Researcher: The target is a bacterial HEPN domain-containing protein. The site is a mostly helical surface, with alanines and leucines among charged side chains, and the starting design is a helical minibinder of 89 residues.

Target sequence: MKSSDYDDAVSRAYYAVFHAAQALLLTEGERAETHKGIVMLFGLLFVKTGKFSKNIGKYLANLKDDRESGDYEVFSYIDKETAEAAISEAKQFLKEAKLYLEGLGVTF

Starting binder sequence: MEERERERERERERRRRDREEDKALMEIFTEFLDFAFKALEKGGGSKKVIKFLKVIVLLLIYLVVGEDGDMSDEEILRRIRKKFKKYLQ

In silico complex, binder last:
Amino acid sequence: MKSSDYDDAVSRAYYAVFHAAQALLLTEGERAETHKGIVMLFGLLFVKTGKFSKNIGKYLANLKDDRESGDYEVFSYIDKETAEAAISEAKQFLKEAKLYLEGLGVTF
Amino acid sequence: MEERERERERERERRRRDREEDKALMEIFTEFLDFAFKALEKGGGSKKVIKFLKVIVLLLIYLVVGEDGDMSDEEILRRIRKKFKKYLQ
């Protein structure tokens, strides 16, 4: 994977994680308007309550950047190891989000 | 020489198109979540909204992972665009 391909893949993973986090906030009747707000509310509603592990909360915080497209270009020329770690963390976050929503559906 | 330059130019153009499509898809996901939020505010059936949120998360997984890594980014985007074709029009 070329360096520019890593930048695009990390950007997709970043936005996907924050959309998934917002979806989870909606299940608690909450909505944040910024990525900083998403991280804060996720910590309060899902990590401190034990619904998600502290490690999952850290993945979300590690991916925290402003949502504007100009800021994600700072990830340009990210090395392979850093990009792969970010994508791996995003995949784990998304898997846990899917499992959580499936658990809610089962009770109904 | 000239063929190398043409290949580099085609590659740059393809990446610009891919990034534009990614941005459009992210805006669509934002609109889906806004719709879900408004449905919850009206006290609509929360089970239906939770099922919708599950579908959104599955599509987000598909966007990032693809199935088993055998699928190219173009195939993933093609499938997502196909599923949202009427919405993108």

How do the two meet?

Modeller: Every structure and outcome discussed here is a computational prediction, not a measurement. Binder helix 1 runs from the target's charged N-terminal region past His19 to Leu26 and Arg31. Helix 2 lies alongside, covering target Ala16, Ala20 and Ala23 and the stretch from Lys91 to Leu104.

Researcher: With the starting binder as the working design, what do L33Q and F37H in helix 1 do?

Modeller: The design ranks far worse. Binder Leu33 originally rests against target His19, Gln22, Ala23 and Leu26, and binder Phe37 against Leu26 and Arg31. The variant has no reliable placement, perhaps because polar side chains cover this largely nonpolar patch poorly.

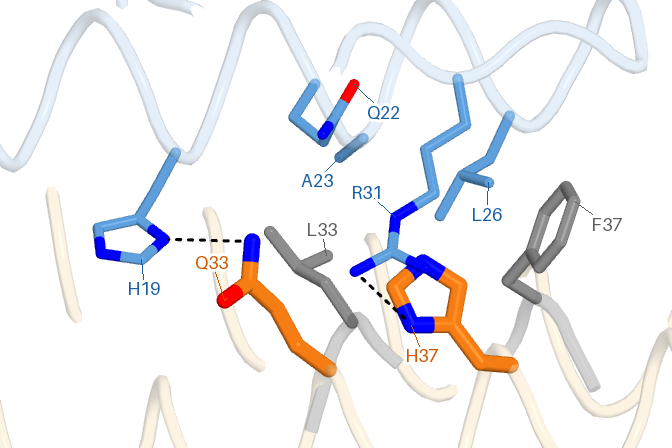
L33Q and F37H near target His19, Leu26 and Arg31, with old side chains gray, new ones orange and target residues blue. Only one of the repeated predictions is pictured each time, with dashes for its possible hydrogen bonds; the text goes by what most predictions agree on, which may be fewer bonds.

Researcher: What about R19N, D34W, L53F and K54M?

Modeller: The modelled interface deteriorates sharply, leaving the pose uncertain. Tryptophan cannot keep binder Asp34's salt bridge to target Arg31, and phenylalanine may crowd target Ala23 and Leu26, where binder Leu53 fits. Binder Arg19, grazing target Asp8, and Lys54, against target Leu101 and Glu102, also lose their charges.

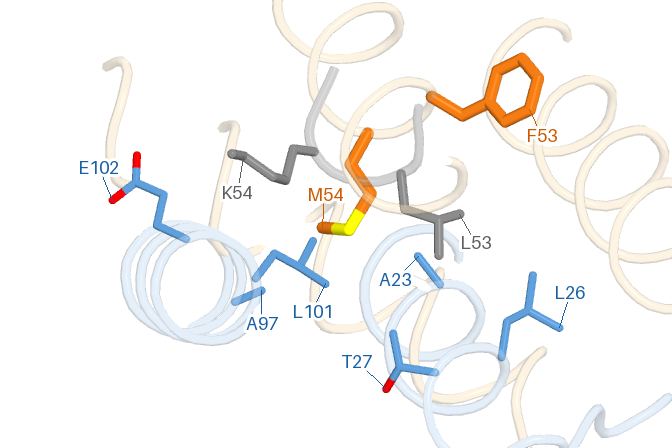
L53F and K54M overlaid on the earlier pose, near target Ala23, Leu26, Leu101 and Glu102.

Researcher: And D22Q, K23F, I50V and V64M?

Modeller: This comes out far behind in the prediction, with no dependable pose. Binder Asp22 loses the charge that pairs with target Arg12. Binder Ile50 shrinks beside target Leu104, while Val64 lengthens beside target Ala13, Lys91 and Leu94. Any of these could matter; binder Lys23 has no stable contact to lose.

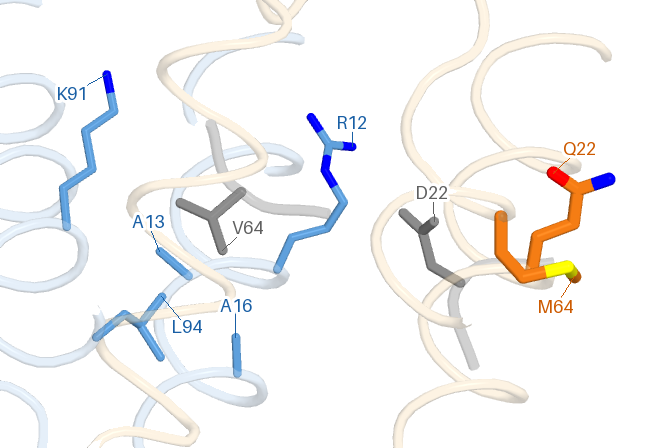
V64M and D22Q overlaid on the earlier pose, near target Arg12, Lys91 and Leu94.

Researcher: Suppose D22Q and I50V come with K23N and K47F instead?

Modeller: That also ranks far worse and cannot be placed reliably. Neither binder lysine steadily touches the target in the working design, so suspicion falls on the shared substitutions, which remove the charge facing target Arg12 and trim the side chain against Leu104. Neither is isolated, though.

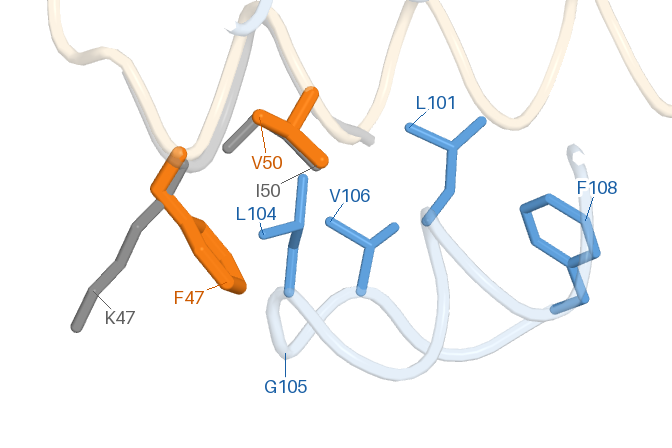
I50V and K47F near target Leu101, Leu104 and Phe108.

Researcher: How do R19A, K23T, F37L and V57M fare?

Modeller: They are predicted to destabilize the complex greatly, and the new contacts are unresolved. Binder Val57 nestles against target Ala97, Lys98 and Leu101, where methionine may be too long. Binder position 37 also gives up its aromatic ring beside target Leu26 and Arg31.

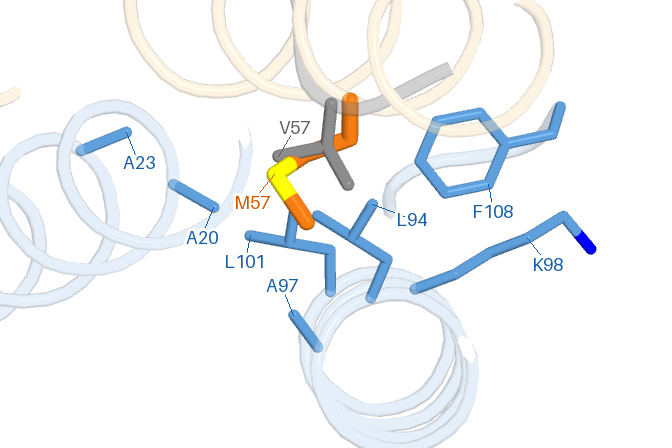
V57M among target Ala97, Lys98 and Leu101.

Researcher: What happens with E11Q, L33N, L53F and I61N?

Modeller: The design falls far behind in the prediction and finds no convincing pose. Binder Glu11 loses the charge pairing with target Lys2. Small, polar asparagines replace binder Leu33 and Ile61, the latter against target Leu94 and Lys98. Lost hydrophobic packing is plausible, as is crowding by binder Phe53.

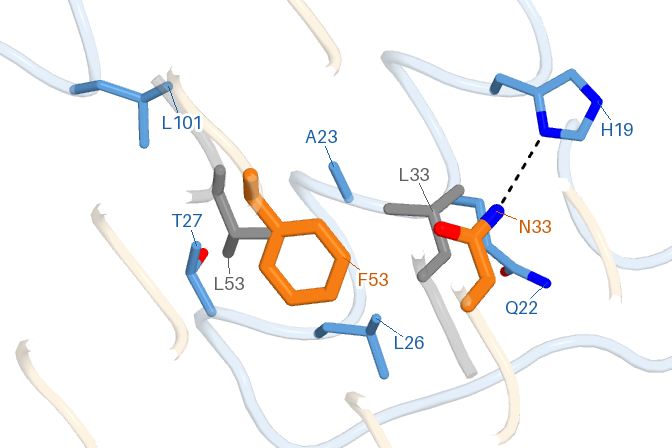
L33N and L53F near target His19, Ala23 and Leu26.

Researcher: What about R15K, D18R, E21I and I61E?

Modeller: The modelled interface improves, and this becomes the working design. Binder Glu61 still touches target Leu94 and now forms a salt bridge with Lys98. Binder Lys15 pairs with target Asp8, whereas arginine reached Ser4 and Asp5 but sat near the like-charged Lys2. Binder Arg18 newly contacts target Asp8 and Arg12, despite sharing the latter's charge, while binder position 21 stays out of contact.

Binder Arg14 and Arg19 also gain salt bridges to target Asp5 and Glu73, respectively. Better charge matching probably helps, but no single substitution can take the credit.

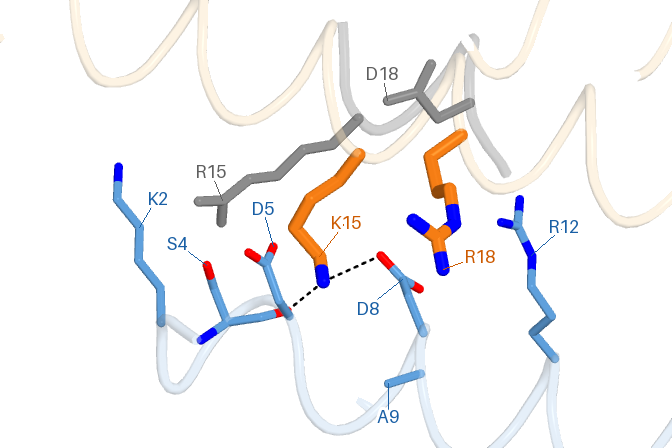
R15K and D18R near target Lys2, Asp5, Asp8 and Arg12.

Researcher: From there, what do D34R and V49L do?

Modeller: The pair is predicted to be very harmful, leaving no trustworthy pose. Binder Val49 has no lasting target contact, but Asp34 pairs with target Arg31. Reversing that charge plausibly turns attraction into repulsion.

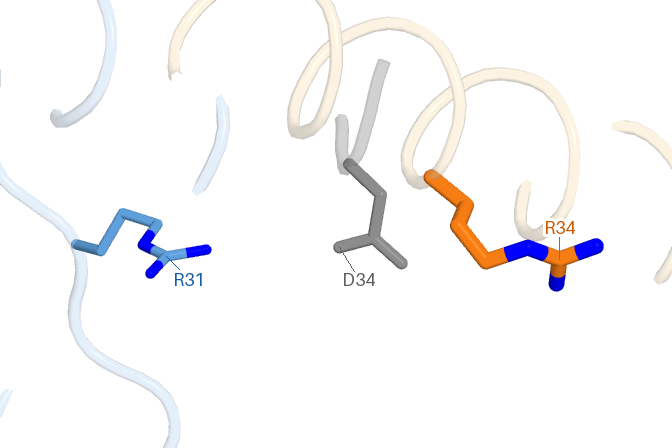
D34R beside target Arg31.

Researcher: And K15Q, R18K, M26S and K54N?

Modeller: That design ranks far worse. Binder Gln15 loses the salt bridge to target Asp8, although binder Lys18 picks one up. Binder Ser26 still meets target Tyr15 with a much smaller side chain, and binder Asn54 keeps target Leu101 but loses Glu102. The bridges from binder Arg14 and Arg19 also vanish, so the new pairing probably cannot offset the losses.

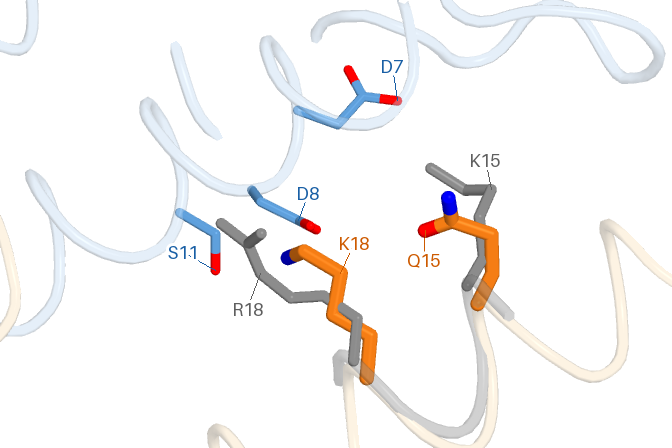
R18K and K15Q near target Asp7, Asp8 and Ser11, with the old binder overlaid on the new pose.

Researcher: What does V49L do together with V65A?

Modeller: The design comes out ahead in the prediction, and both substitutions join the working design. In helix 2, Leu49 now just brushes target Leu26, while Ala65 retains little of valine's contact with target Lys91. Binder Arg19 switches from target Glu73 to Asp7, and binder Leu40 from target Leu26 to Gly29. These shifts do not clearly explain the gain. Still, tolerance of Leu49 here points to D34R as the problem in the earlier pair.

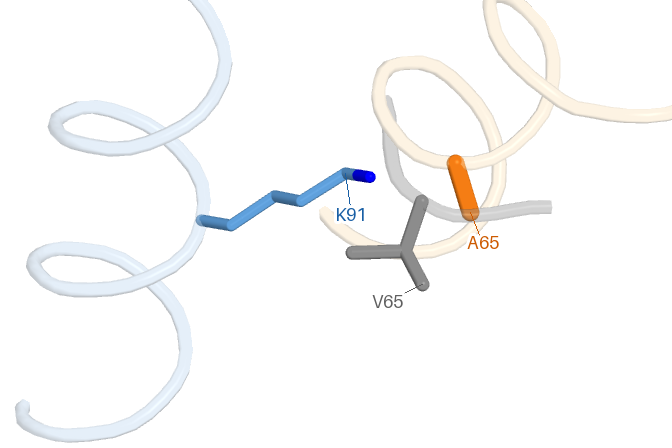
V65A beside target Lys91.

Researcher: How about E11T, R14T, F37W and V57G?

Modeller: The modelled interface deteriorates greatly, and the binder's position becomes uncertain. Binder Arg14's bridge to target Asp5 is forfeited, though so is binder Glu11's like-charge approach to it. Glycine removes the side chain against target Ala97, Lys98 and Leu101 and tends to weaken helices. Tryptophan may be too bulky beside target Leu26 and Arg31.

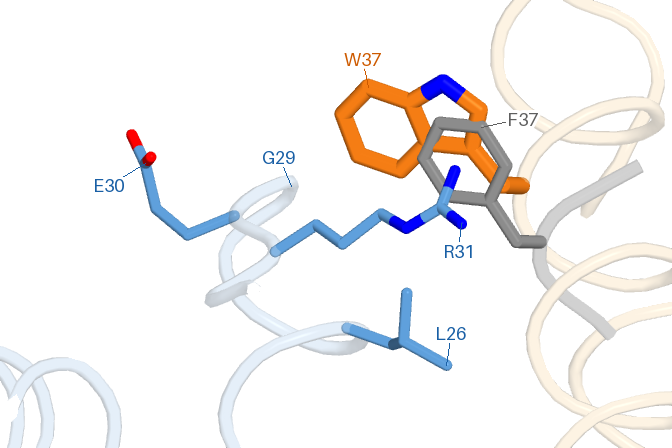
F37W near target Leu26, Gly29 and Arg31.

Researcher: What follows from E11L, K15V, V64S and G69D?

Modeller: They are predicted to destabilize the complex severely, with no settled pose. Valine cannot replace binder Lys15's salt bridges, which in the working design reach target Asp7 and Asp8. Serine offers less nonpolar surface than binder Val64 to target Lys91 and Leu94. Both losses could contribute; binder Gly69 lies in a loop without regular target contact.

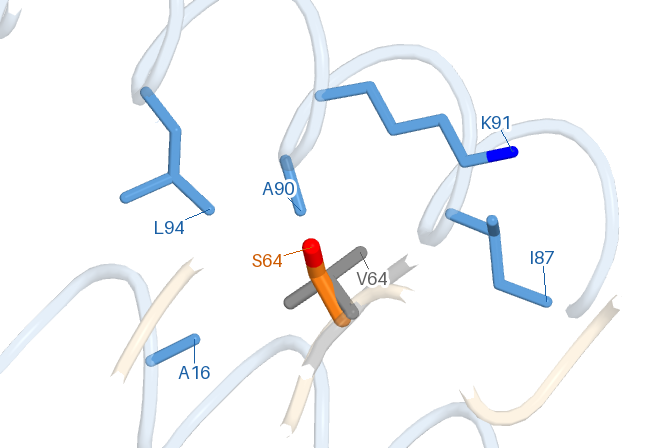
V64S near target Ala90, Lys91 and Leu94.

Researcher: And L25A, I50L, V57L and L63I?

Modeller: The design ranks far worse, though all remain nonpolar. Binder Leu57 keeps valine's partners and adds target Ala20 and Phe108. Binder Leu50 keeps target Leu104 but trades Thr27 and Phe108 for Val106. Target Arg12 stays against binder position 63 and loses a glancing contact with position 25. Binder Arg14 and Lys15 lose their bridges to target Asp5 and Asp8, although binder Arg18 gains one to Asp5. Altered side-chain shapes may shift how the binder sits.

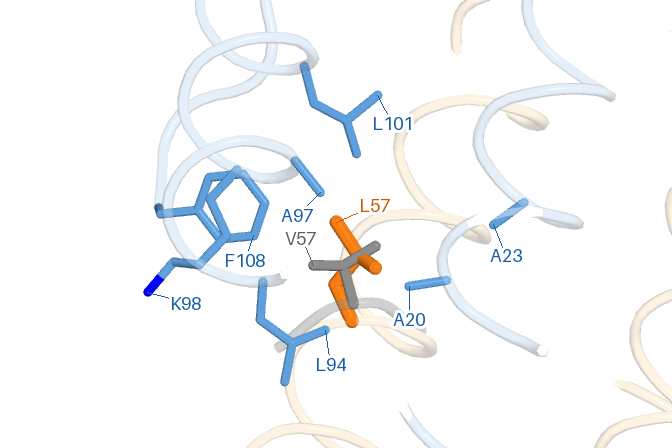
V57L among target Ala20, Ala97, Leu101 and Phe108.

Researcher: What if V57L is paired with L33Q?

Modeller: It finishes far behind in the prediction. Binder Gln33 hydrogen-bonds to the backbone of target His19 and still touches Gln22, but loses leucine's contact with Ala23. Binder Leu57 again reaches target Ala20 and Phe108, while binder Arg14 and Arg19 lose their salt bridges. The new contacts apparently do not repay those losses.

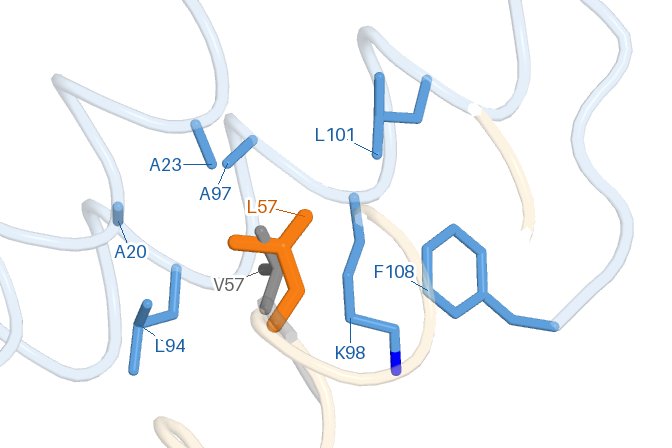
V57L near target Ala20, Ala23, Lys98 and Phe108.

Researcher: And V57L with F37H?

Modeller: This ranks worse than the working design, by less than the preceding pair. Binder His37 keeps the ring contacts with target Leu26 and Arg31 and adds a hydrogen bond to Arg31. Binder Leu57 adds target Ala20. In every V57L design, binder Lys54 gains contact with target Val106 and Thr107, suggesting that leucine rearranges this end of the interface, although it never appears alone.

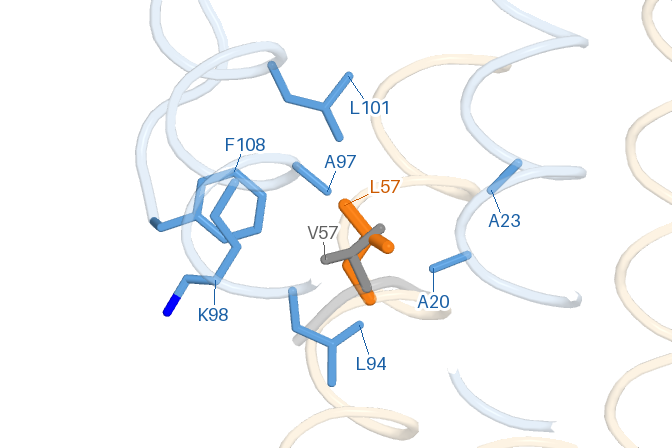
V57L beside target Ala20, Ala97, Lys98 and Leu101.

Researcher: What do D22Q, T30E, A36I and F37E do?

Modeller: Together they are predicted to be very harmful, and no clear pose emerges. They replace binder Asp22, which pairs with target Arg12, and binder Thr30, which hydrogen-bonds to target His19. Beside target Leu26, the lightly touching binder Ala36 grows and Phe37 becomes charged. Glutamate might pair with target Arg31, but would probably cover the leucine poorly.

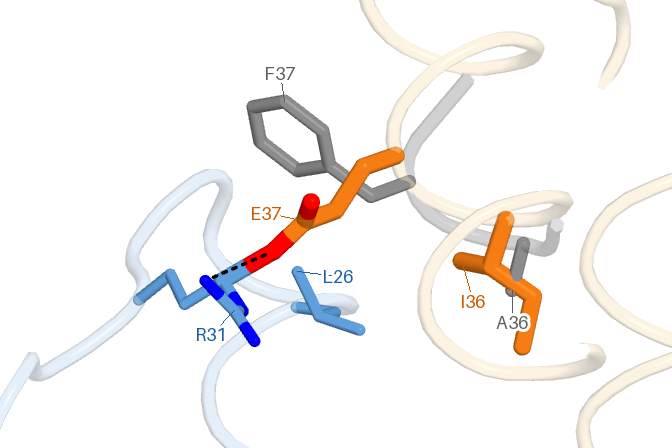
F37E and A36I near target Leu26 and Arg31.

Researcher: Which design is best overall?

Modeller: The one carrying R15K, D18R, E21I, V49L, E61 from I61E, and V65A. It ranks far better than the start, and its interface is predicted with confidence.

Final binder sequence: MEERERERERERERKRRRREIDKALMEIFTEFLDFAFKALEKGGGSKKLIKFLKVIVLLLEYLVAGEDGDMSDEEILRRIRKKFKKYLQ

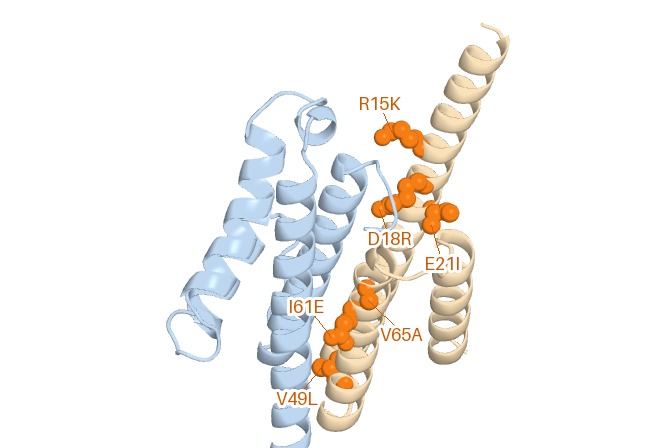
The whole final complex, with the target pale blue, the binder pale orange and side chains that differ from the start as orange spheres.

Researcher: So what does this target want from a binder?

Modeller: The predictions favor a closely fitted nonpolar center bordered by matched charges, though grouped substitutions make each position's preference an inference. On binder helix 1, Met26, Phe29, Leu33 and Phe37 cover the target from Tyr15 to Leu26. On helix 2, the aliphatic Ile50, Leu53, Val57, Leu60 and Val64 meet the target's alanines and leucines.

Around that center, they favor positive binder residues at 14, 15, 18 and 19, facing target Asp5, Asp7 and Asp8. Acidic binder residues suit the target's basic ones: Asp22, Glu67 and Asp73 for Arg12, Glu61 for Lys98, and Asp68 for Lys91. Binder Asp34 also seems worth keeping, although its bridge to target Arg31 is not among the final contacts.

The predictions disfavor designs that neutralize binder positions 15 or 22, put a positive charge at 34, make 33, 37 or 64 polar, enlarge Leu53, or swap Val57 for glycine or a longer side chain.